Scientist: The target is the DNA N-6-adenine-methyltransferase of Haemophilus phage HP1: MMTKSNTKKSDKDLWATPWWVFHYAEQYFNIKFDLDTCAMEHNTKVKNFITPEQNTLTADWQGRYCWMNPPYSNPLPFVLRAISQSVLHNKTVVMLLNVDGSTKWFDMCVRNAKEIVYITNSRIPFINNETGEETDQNNKPQMLVLFEPKAPYGSLKSSYVSLHEMKEKGMLQ

The starting binder is this nanobody: EVQLVESGGGLVQPGGSLRLSCAASGFTFDDYVISWVRQAPGKGLEWIGRIFFGVLIEYNPSLKSLVTISRDNSKNTLYLQMNSLRAEDTATYYCAKGNLGRGLRYFSERDADYWGQGTTVTVSS

Modelled complex:
């Protein structure tokens, strides 16, 4: 059963990704995530996680199937880290990112990912950790990006899921 | 107009340390992938580490414990710190500027647009 989180503090800590997004990703990619690369104890999706203080850009990732919902203010180093962990350390990484086609990091995703799933027909309603209420203050659509160690360069598969379908499937757990 | 100049090579005893420099002109590191690469006598190229667009450093896993890459933004210079040097670390060390044409999966000479002339490190008793 999924429930809304009731936490607060910094602007970053005010908003949480709904659990049904995470569950959808596990179901769609047929993955059981064993590491959350960008989390705090109160908002992690996986018991095994890396905090900002530990710094996912430099820490050893102790997992094989990695979930990454990075800070959105500067995604480039996180995208590069996910790609390098996949290529150099034989890890599967799924990122949740905004869609922003003119950015360098989007270009890196297109060139290096095995699959990108675009979320259509609405935007993810982030959850206010203090009130537990959903918001629509997200200005951009999101995508799930899959990096796998064996994916050939430039072999991207593009897929699409409506937000409604994502929510239905992710809530069925 | 683009130039990369390596320096800091020389003769060093086993167990010693050495810091190599790569001074860049005609571009900024923030726009490119810059690699440290070495070539031992009679061997192929071996990448050591890369700095991606000034924001992320990644190392060859086999060398990560031996080296540290750093930068000095005020001098537009990258450094390669090498510790506990061994005879097999004898090589010519290059820095190379390139783009991610084929992504992060490979390094080859074709992935670099410009090469420095190299600096030679000899580790010998």
């Amino acid at each position: 059963m999924m429930t809304k989180s009731n936490t607060k503090k910094s602007d970053k800590d005010l908003w949480a990704t709904p659990w049904w997004v995470f569950h959808y990703a596990e179901q769609y990619f047929n993955i059981k995530f064993d590491l959350d690369t960008c989390a705090m104890e109160h908002n992690t999706k996986v018991k095994n996680f890396i905090t900002p203080e530990q710094n996912t850009l430099t820490a050893d990732w102790q997992g094989r199937y990695c979930w990454m919902n990075p800070p959105y203010s500067n995604p480039l180093p996180f995208v590069l880290r996910a790609i390098s962990q996949s290529v150099l350390h034989n890890k599967t990484v799924v990122m949740l990112l905004n869609v922003d086609g003119s950015t360098k990091w989007f270009d890196m995703c297109v060139r290096n990912a095995k699959e990108i799933v675009y979320i259509t027909n609405s935007r993810i309603p982030f959850i206010n950790n203090e009130t537990g209420e959903e918001t629509d203050q997200n200005n951009k659509p999101q995508m799930l990006v899959l990096f796998e160690p064996k994916a050939p360069y430039g072999s991207l598969k593009s897929s699409y899921v409506s937000l409604h379908e994502m929510k239905e499937k992710g809530m069925l757990q | 107009e683009v130039q990369l100049v390596e320096s800091g090579g020389g003769l060093v005893q086993p167990g010693g340390s050495l810091r190599l420099s790569c001074a860049a002109s005609g571009f900024t590191f923030d726009d490119y992938v810059i690699s440290w690469v070495r070539q031992a006598p009679g061997k192929g190229l071996e990448w050591i580490g890369r700095i991606f667009f000034g924001v992320l450093i990644e190392y060859n896993p086999s060398l990560k414990s031996l080296v540290t890459i750093s930068r000095d933004n005020s001098k537009n210079t990258l450094y390669l710190q090498m510790n506990s040097l061994r005879a097999e670390d004898t090589a010519t060390y290059y820095c190379a500027k390139g783009n991610l044409g084929r992504g992060l999966r490979y390094f080859s000479e074709r992935d670099a647009d410009y090469w420095g002339q190299g600096t030679t490190v000899t580790v010998s008793s």

Where do they meet?

Colleague: On a mostly helical surface. The binder's CDR2 residues Phe53, Val55 and Leu56 cover a hydrophobic patch around target Leu76 and Leu80, while binder Glu58 forms a salt bridge with target Arg81. CDR3 reaches target Ile83, Val87, Met108 and the loop carrying Tyr153. Numbering is sequential along each chain, with no antibody scheme. Structures and binding effects alike are model predictions, so experiments might disagree.

Scientist: What do Phe52Gln in CDR2 and Asn99Gly in CDR3 do?

Colleague: The prediction is essentially unchanged, so the starting design remains the current lead. Gln52 rests against target Leu80, which the phenylalanine only grazes, and position 99 has no stable contact either way. Binder Leu104 takes over from Leu100 at target Met108, while binder Val55 leaves target Leu76, so gains and losses may cancel.

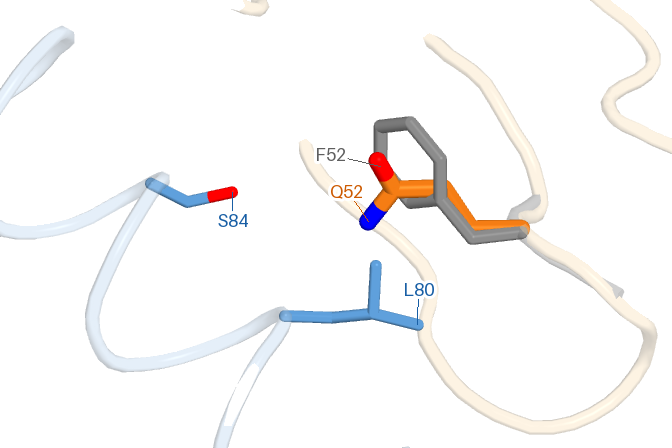
Phe52Gln near target Leu80 and Ser84, with the old side chain gray, the new one orange and target residues blue. In every panel, a dashed line is a polar contact in that particular model; the text follows the consensus of the predictions, so the two can differ.

Scientist: And Asn99Gly, Arg102Gly and Arg110Glu, all in CDR3?

Colleague: The modelled interaction gets weaker, and they are dropped. Of these positions, only Arg102 starts with a lasting contact, against target Tyr153. The variant cannot be placed reliably. Extra glycines might loosen the loop, but the charge changes could also matter.

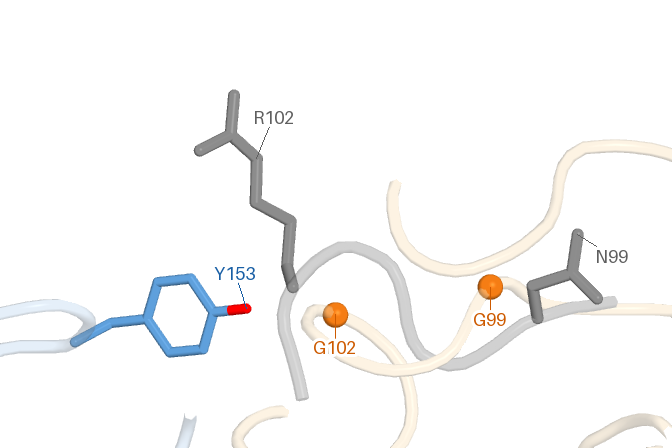
Arg102Gly and Asn99Gly, shown with target Tyr153.

Scientist: What about Arg102Leu with Gly103Asn?

Colleague: That pair comes out ahead in the prediction and becomes the current lead. Leu102 lies against target Tyr153 just as arginine does, and position 103 still has no regular partner, so the contacts don't explain the gain. Leucine may suit the aromatic surface, or replacing glycine may steady CDR3.

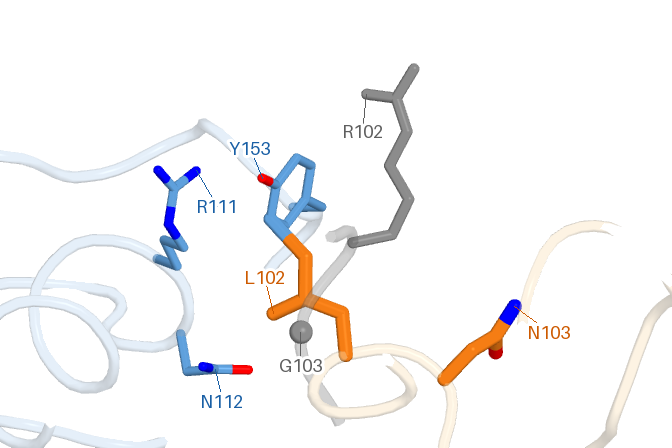
Arg102Leu and Gly103Asn near target Arg111, Asn112 and Tyr153, with the old binder overlaid on the new pose.

Scientist: How do Gly98Asp, Asn99Gly and Leu102Phe fare in that loop?

Colleague: They are computed to be unfavorable, and the lead stands. Positions 98 and 99 have no persistent contact before or after. Position 102 moves from target Tyr153 to target Leu80, which binder Phe52 and Phe53 both lose. The new ring may be competing with CDR2 for the same patch.

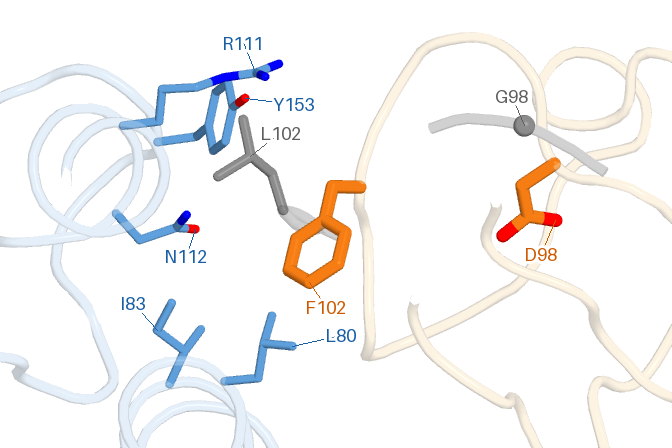
Leu102Phe and Gly98Asp with target Leu80, Ile83, Arg111, Asn112 and Tyr153.

Scientist: What happens with Phe53Gly and Leu102Arg?

Colleague: The modelled interaction gets much weaker, so neither is kept. In the lead, Phe53 touches target Leu76, Leu80 and Lys104, and Leu102 meets target Tyr153; the variant has no dependable placement. Since the starting design accommodates Arg102, stripping the ring from the hydrophobic patch is the likelier cause.

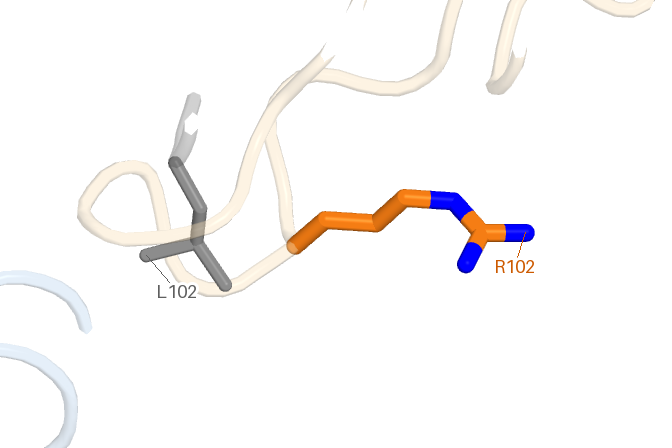
Leu102Arg, with the old binder superimposed on the new pose.

Scientist: Suppose Leu102Arg comes with Phe52Ile instead?

Colleague: That is about level in the prediction, leaving the lead in place. Ile52 preserves the lead's contact with target Leu80, and Arg102 adds a hydrogen bond while staying against target Tyr153. Binder Asp31 gains a salt bridge to target Lys104, but binder Val55 and Leu56 lose hydrophobic contacts. Arginine's tolerance here points again to Phe53Gly as the previous step's problem.

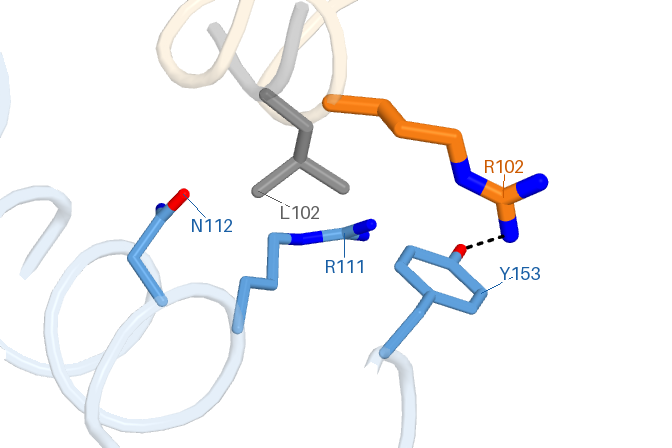
Leu102Arg beside target Arg111, Asn112 and Tyr153.

Scientist: What of Glu58Gln, Leu102Thr and Arg105Ile?

Colleague: They fall far behind in the prediction and are discarded. In the lead, Glu58 pairs with target Arg81 and hydrogen-bonds to target Ser84, Leu102 meets target Tyr153, and Arg105 lies along target Val87, bonding to its backbone. No reliable pose emerges afterward. Glutamine lacks the charge for a salt bridge and isoleucine's side chain cannot hydrogen-bond, so either could contribute, but this step doesn't separate the mutations.

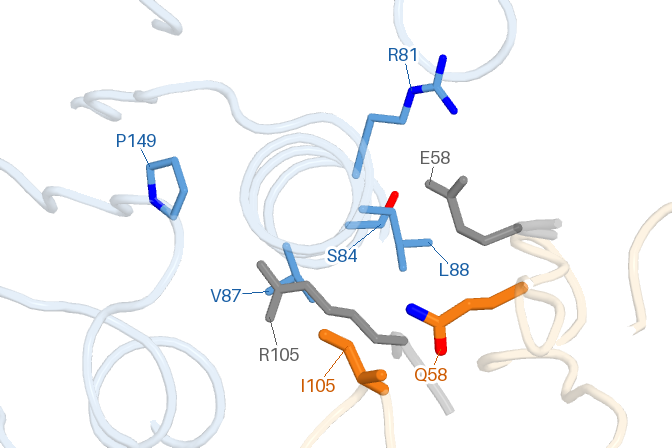
Arg105Ile and Glu58Gln with target Arg81, Ser84, Val87, Leu88 and Pro149.

Scientist: And Phe52Gln, Gly98Asp and Asn99Gly together?

Colleague: The modelled interaction gets stronger, and all three enter the current lead. Where Phe52 sits against target Leu80, Gln52 only brushes it and target Ser84, while positions 98 and 99 still lack stable contacts. Binder Arg50 replaces Glu58 as the hydrogen-bond partner of target Ser84, and binder Arg105 reaches target Asn112 and bonds to the backbone of target Ala151. The salt bridge from binder Lys64 to target Asp60 goes.

The benefit may be indirect, through loop shape. Gly98Asp is the addition relative to the first step, but positions 102 and 103 also differ now, so it can't take sole credit.

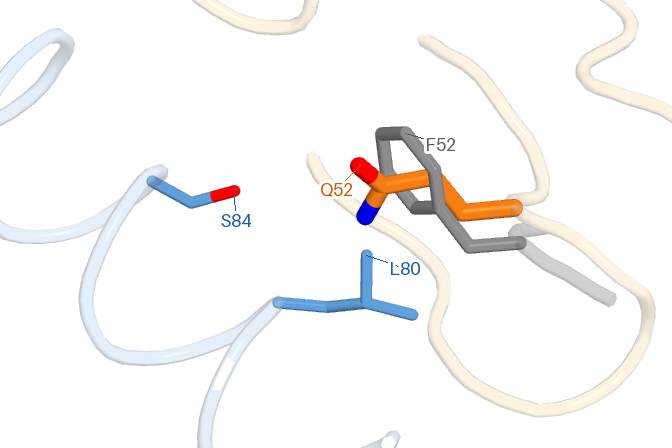
Phe52Gln beside target Leu80 and Ser84.

Scientist: What does Tyr106Gly do alone, in CDR3?

Colleague: It is computed to be roughly neutral and isn't adopted. The tyrosine leans on target Tyr153, whereas glycine holds no contact. Binder Leu102 gains target Met108 and binder Lys64 recovers its salt bridge, perhaps compensating. The ring seems dispensable here.

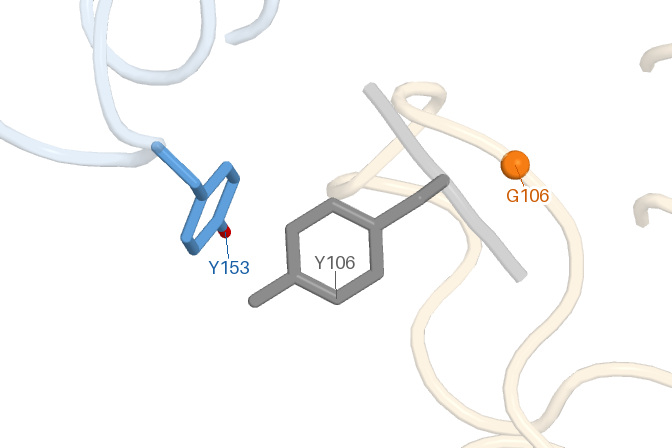
Tyr106Gly next to target Tyr153.

Scientist: How about Gln52His with Tyr106Ser?

Colleague: That comes out far behind in the prediction, so the lead holds. His52 settles more fully against target Leu80 than glutamine does, while binder Ser106 and Arg105 both lose target Tyr153. Binder Arg50 also loses its bond to target Ser84, but that happens with Tyr106Gly too. The contacts don't readily explain so large a drop.

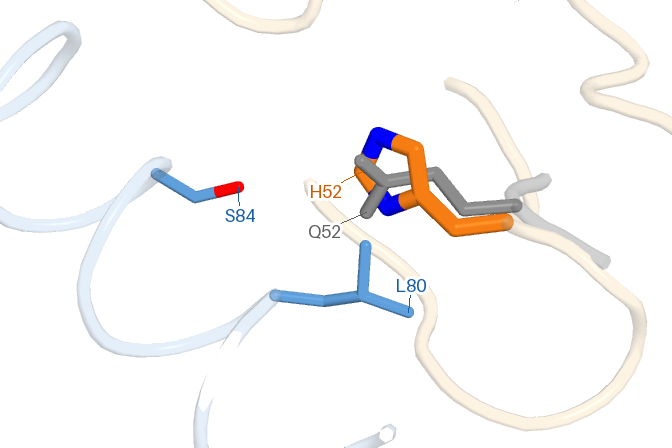
Gln52His with target Leu80 and Ser84.

Scientist: And the CDR2 neighbors Gln52Trp and Phe53Asp?

Colleague: They are computed to be strongly unfavorable and are left out. The lead's Gln52 skims the target, while its Phe53 covers target Leu80, Lys104 and Met108. The variant's placement is uncertain. A carboxylate would plausibly be costly on that largely nonpolar surface, and tryptophan may crowd it.

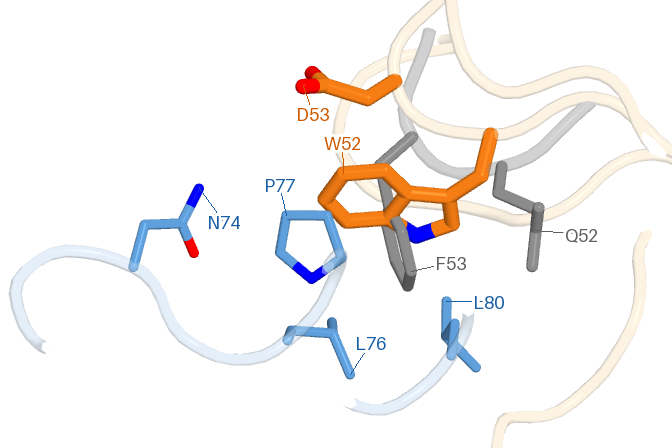
Gln52Trp and Phe53Asp near target Asn74, Leu76, Pro77 and Leu80, with the old binder overlaid on the new pose.

Scientist: What does the binder's Ala112Met do?

Colleague: The modelled interaction gets slightly stronger, making this the current lead. Neither side chain at this CDR3 position touches the target consistently. Binder Leu102 does gain a hydrophobic contact with target Met108, so methionine may act by nudging the loop.

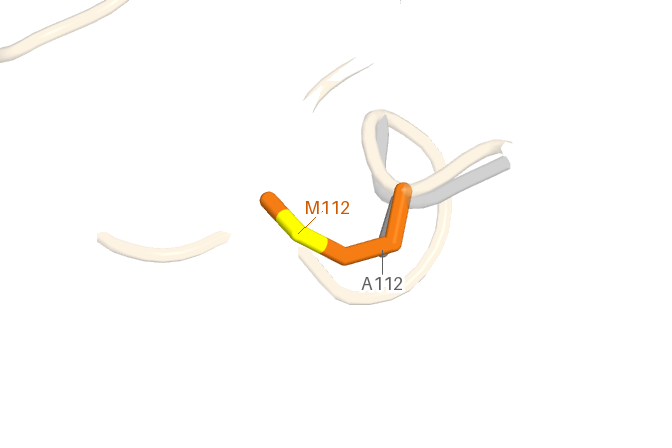
Ala112Met in the binder, with no target residue near enough to draw.

Scientist: What about Phe53Asp with Tyr59Phe, both in CDR2?

Colleague: The modelled interaction gets much weaker, and neither carries forward. Position 59 only grazes target Leu88 either way. Asp53 still touches target Leu80 and forms a salt bridge with target Lys104, but loses target Met108, and binder Val55 leaves target Pro77. An ion pair apparently cannot replace the ring's hydrophobic coverage, although the mutation isn't isolated.

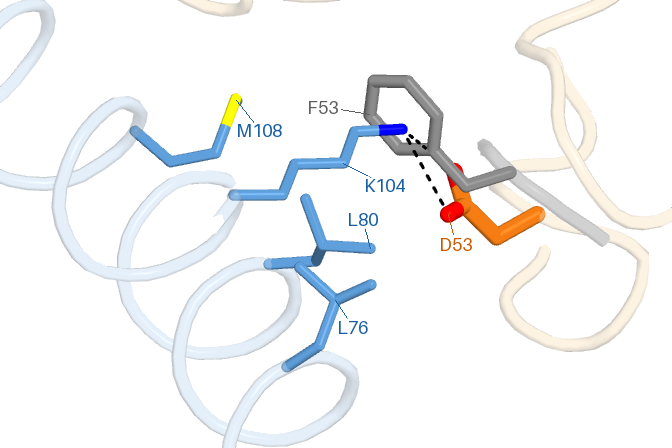
Phe53Asp among target Leu76, Leu80, Lys104 and Met108.

Scientist: And Leu102Val by itself?

Colleague: The prediction hardly moves, so leucine stays. Both residues contact target Met108 and Arg111 and make a backbone hydrogen bond to target Asn112. The smaller aliphatic side chain seems sufficient for the same job.

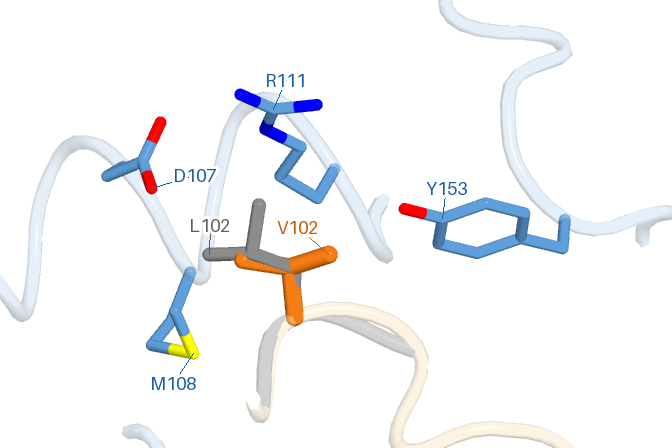
Leu102Val with target Asp107, Met108, Arg111 and Tyr153.

Scientist: How do Gln52Ile, Leu104Gln and Tyr106Trp fare?

Colleague: They land far behind in the prediction and aren't retained. Binder Leu104 nestles against target Ile83 and Met108, with a backbone hydrogen bond to target Asn112, whereas glutamine makes only glancing contact. Position 106 leaves target Tyr153 as tryptophan takes over that area. Ile52 meets target Leu80, but the pose shifts, and binder Trp47, Phe53 and Val55 lose contacts. Putting a polar residue on a hydrophobic patch, with added bulk nearby, may drive the rearrangement.

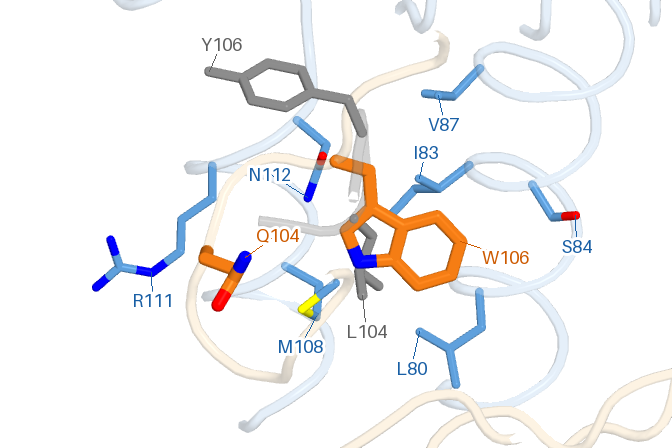
Tyr106Trp and Leu104Gln with target residues including Ile83, Val87, Met108 and Asn112.

Scientist: Which design is best overall?

Colleague: The one carrying Phe52Gln, Gly98Asp, Asn99Gly, Arg102Leu, Gly103Asn and Ala112Met. It comes out far ahead of the start in the prediction, with a confidently modelled interface. Its sequence is: EVQLVESGGGLVQPGGSLRLSCAASGFTFDDYVISWVRQAPGKGLEWIGRIQFGVLIEYNPSLKSLVTISRDNSKNTLYLQMNSLRAEDTATYYCAKDGLGLNLRYFSERDMDYWGQGTTVTVSS

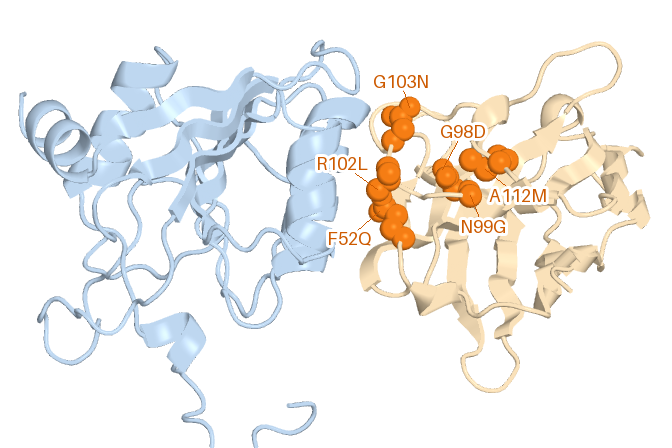
The final complex, with the target pale blue, the binder pale orange and side chains that differ from the start as orange spheres.

Scientist: So what does this target want from a binder?

Colleague: The predictions favor hydrophobic coverage of its helices, flanked by polar anchors. That means an aromatic binder Phe53 over target Leu80, Lys104 and Met108, and an aliphatic binder Leu104 against target Ile83 and Met108. Binder Val55 and Leu56 and framework Trp47 and Pro61 extend the coverage, though they are never varied. The anchors are an acidic binder Glu58 facing target Arg81, and binder Arg105, donating hydrogen bonds to the target backbone at Asn112, Glu148, Pro149 and Ala151. These preferences are inferred from combined mutations.

Binder position 102 is more permissive, accepting leucine, valine or, in some settings, arginine. The favored design also carries Gln52, Asp98, Gly99 and Met112, which have little or no target contact and may shape the loops, and Asn103, which ends up against target Tyr153.

The predictions disfavor combinations that put glycine or aspartate at binder position 53, remove both polar anchors, put glycine or phenylalanine at 102, or make 104 polar beside a bulkier 106. Histidine at 52 with serine at 106 is also best avoided. A new salt bridge or contact is no assurance of stronger predicted binding when it costs existing hydrophobic coverage.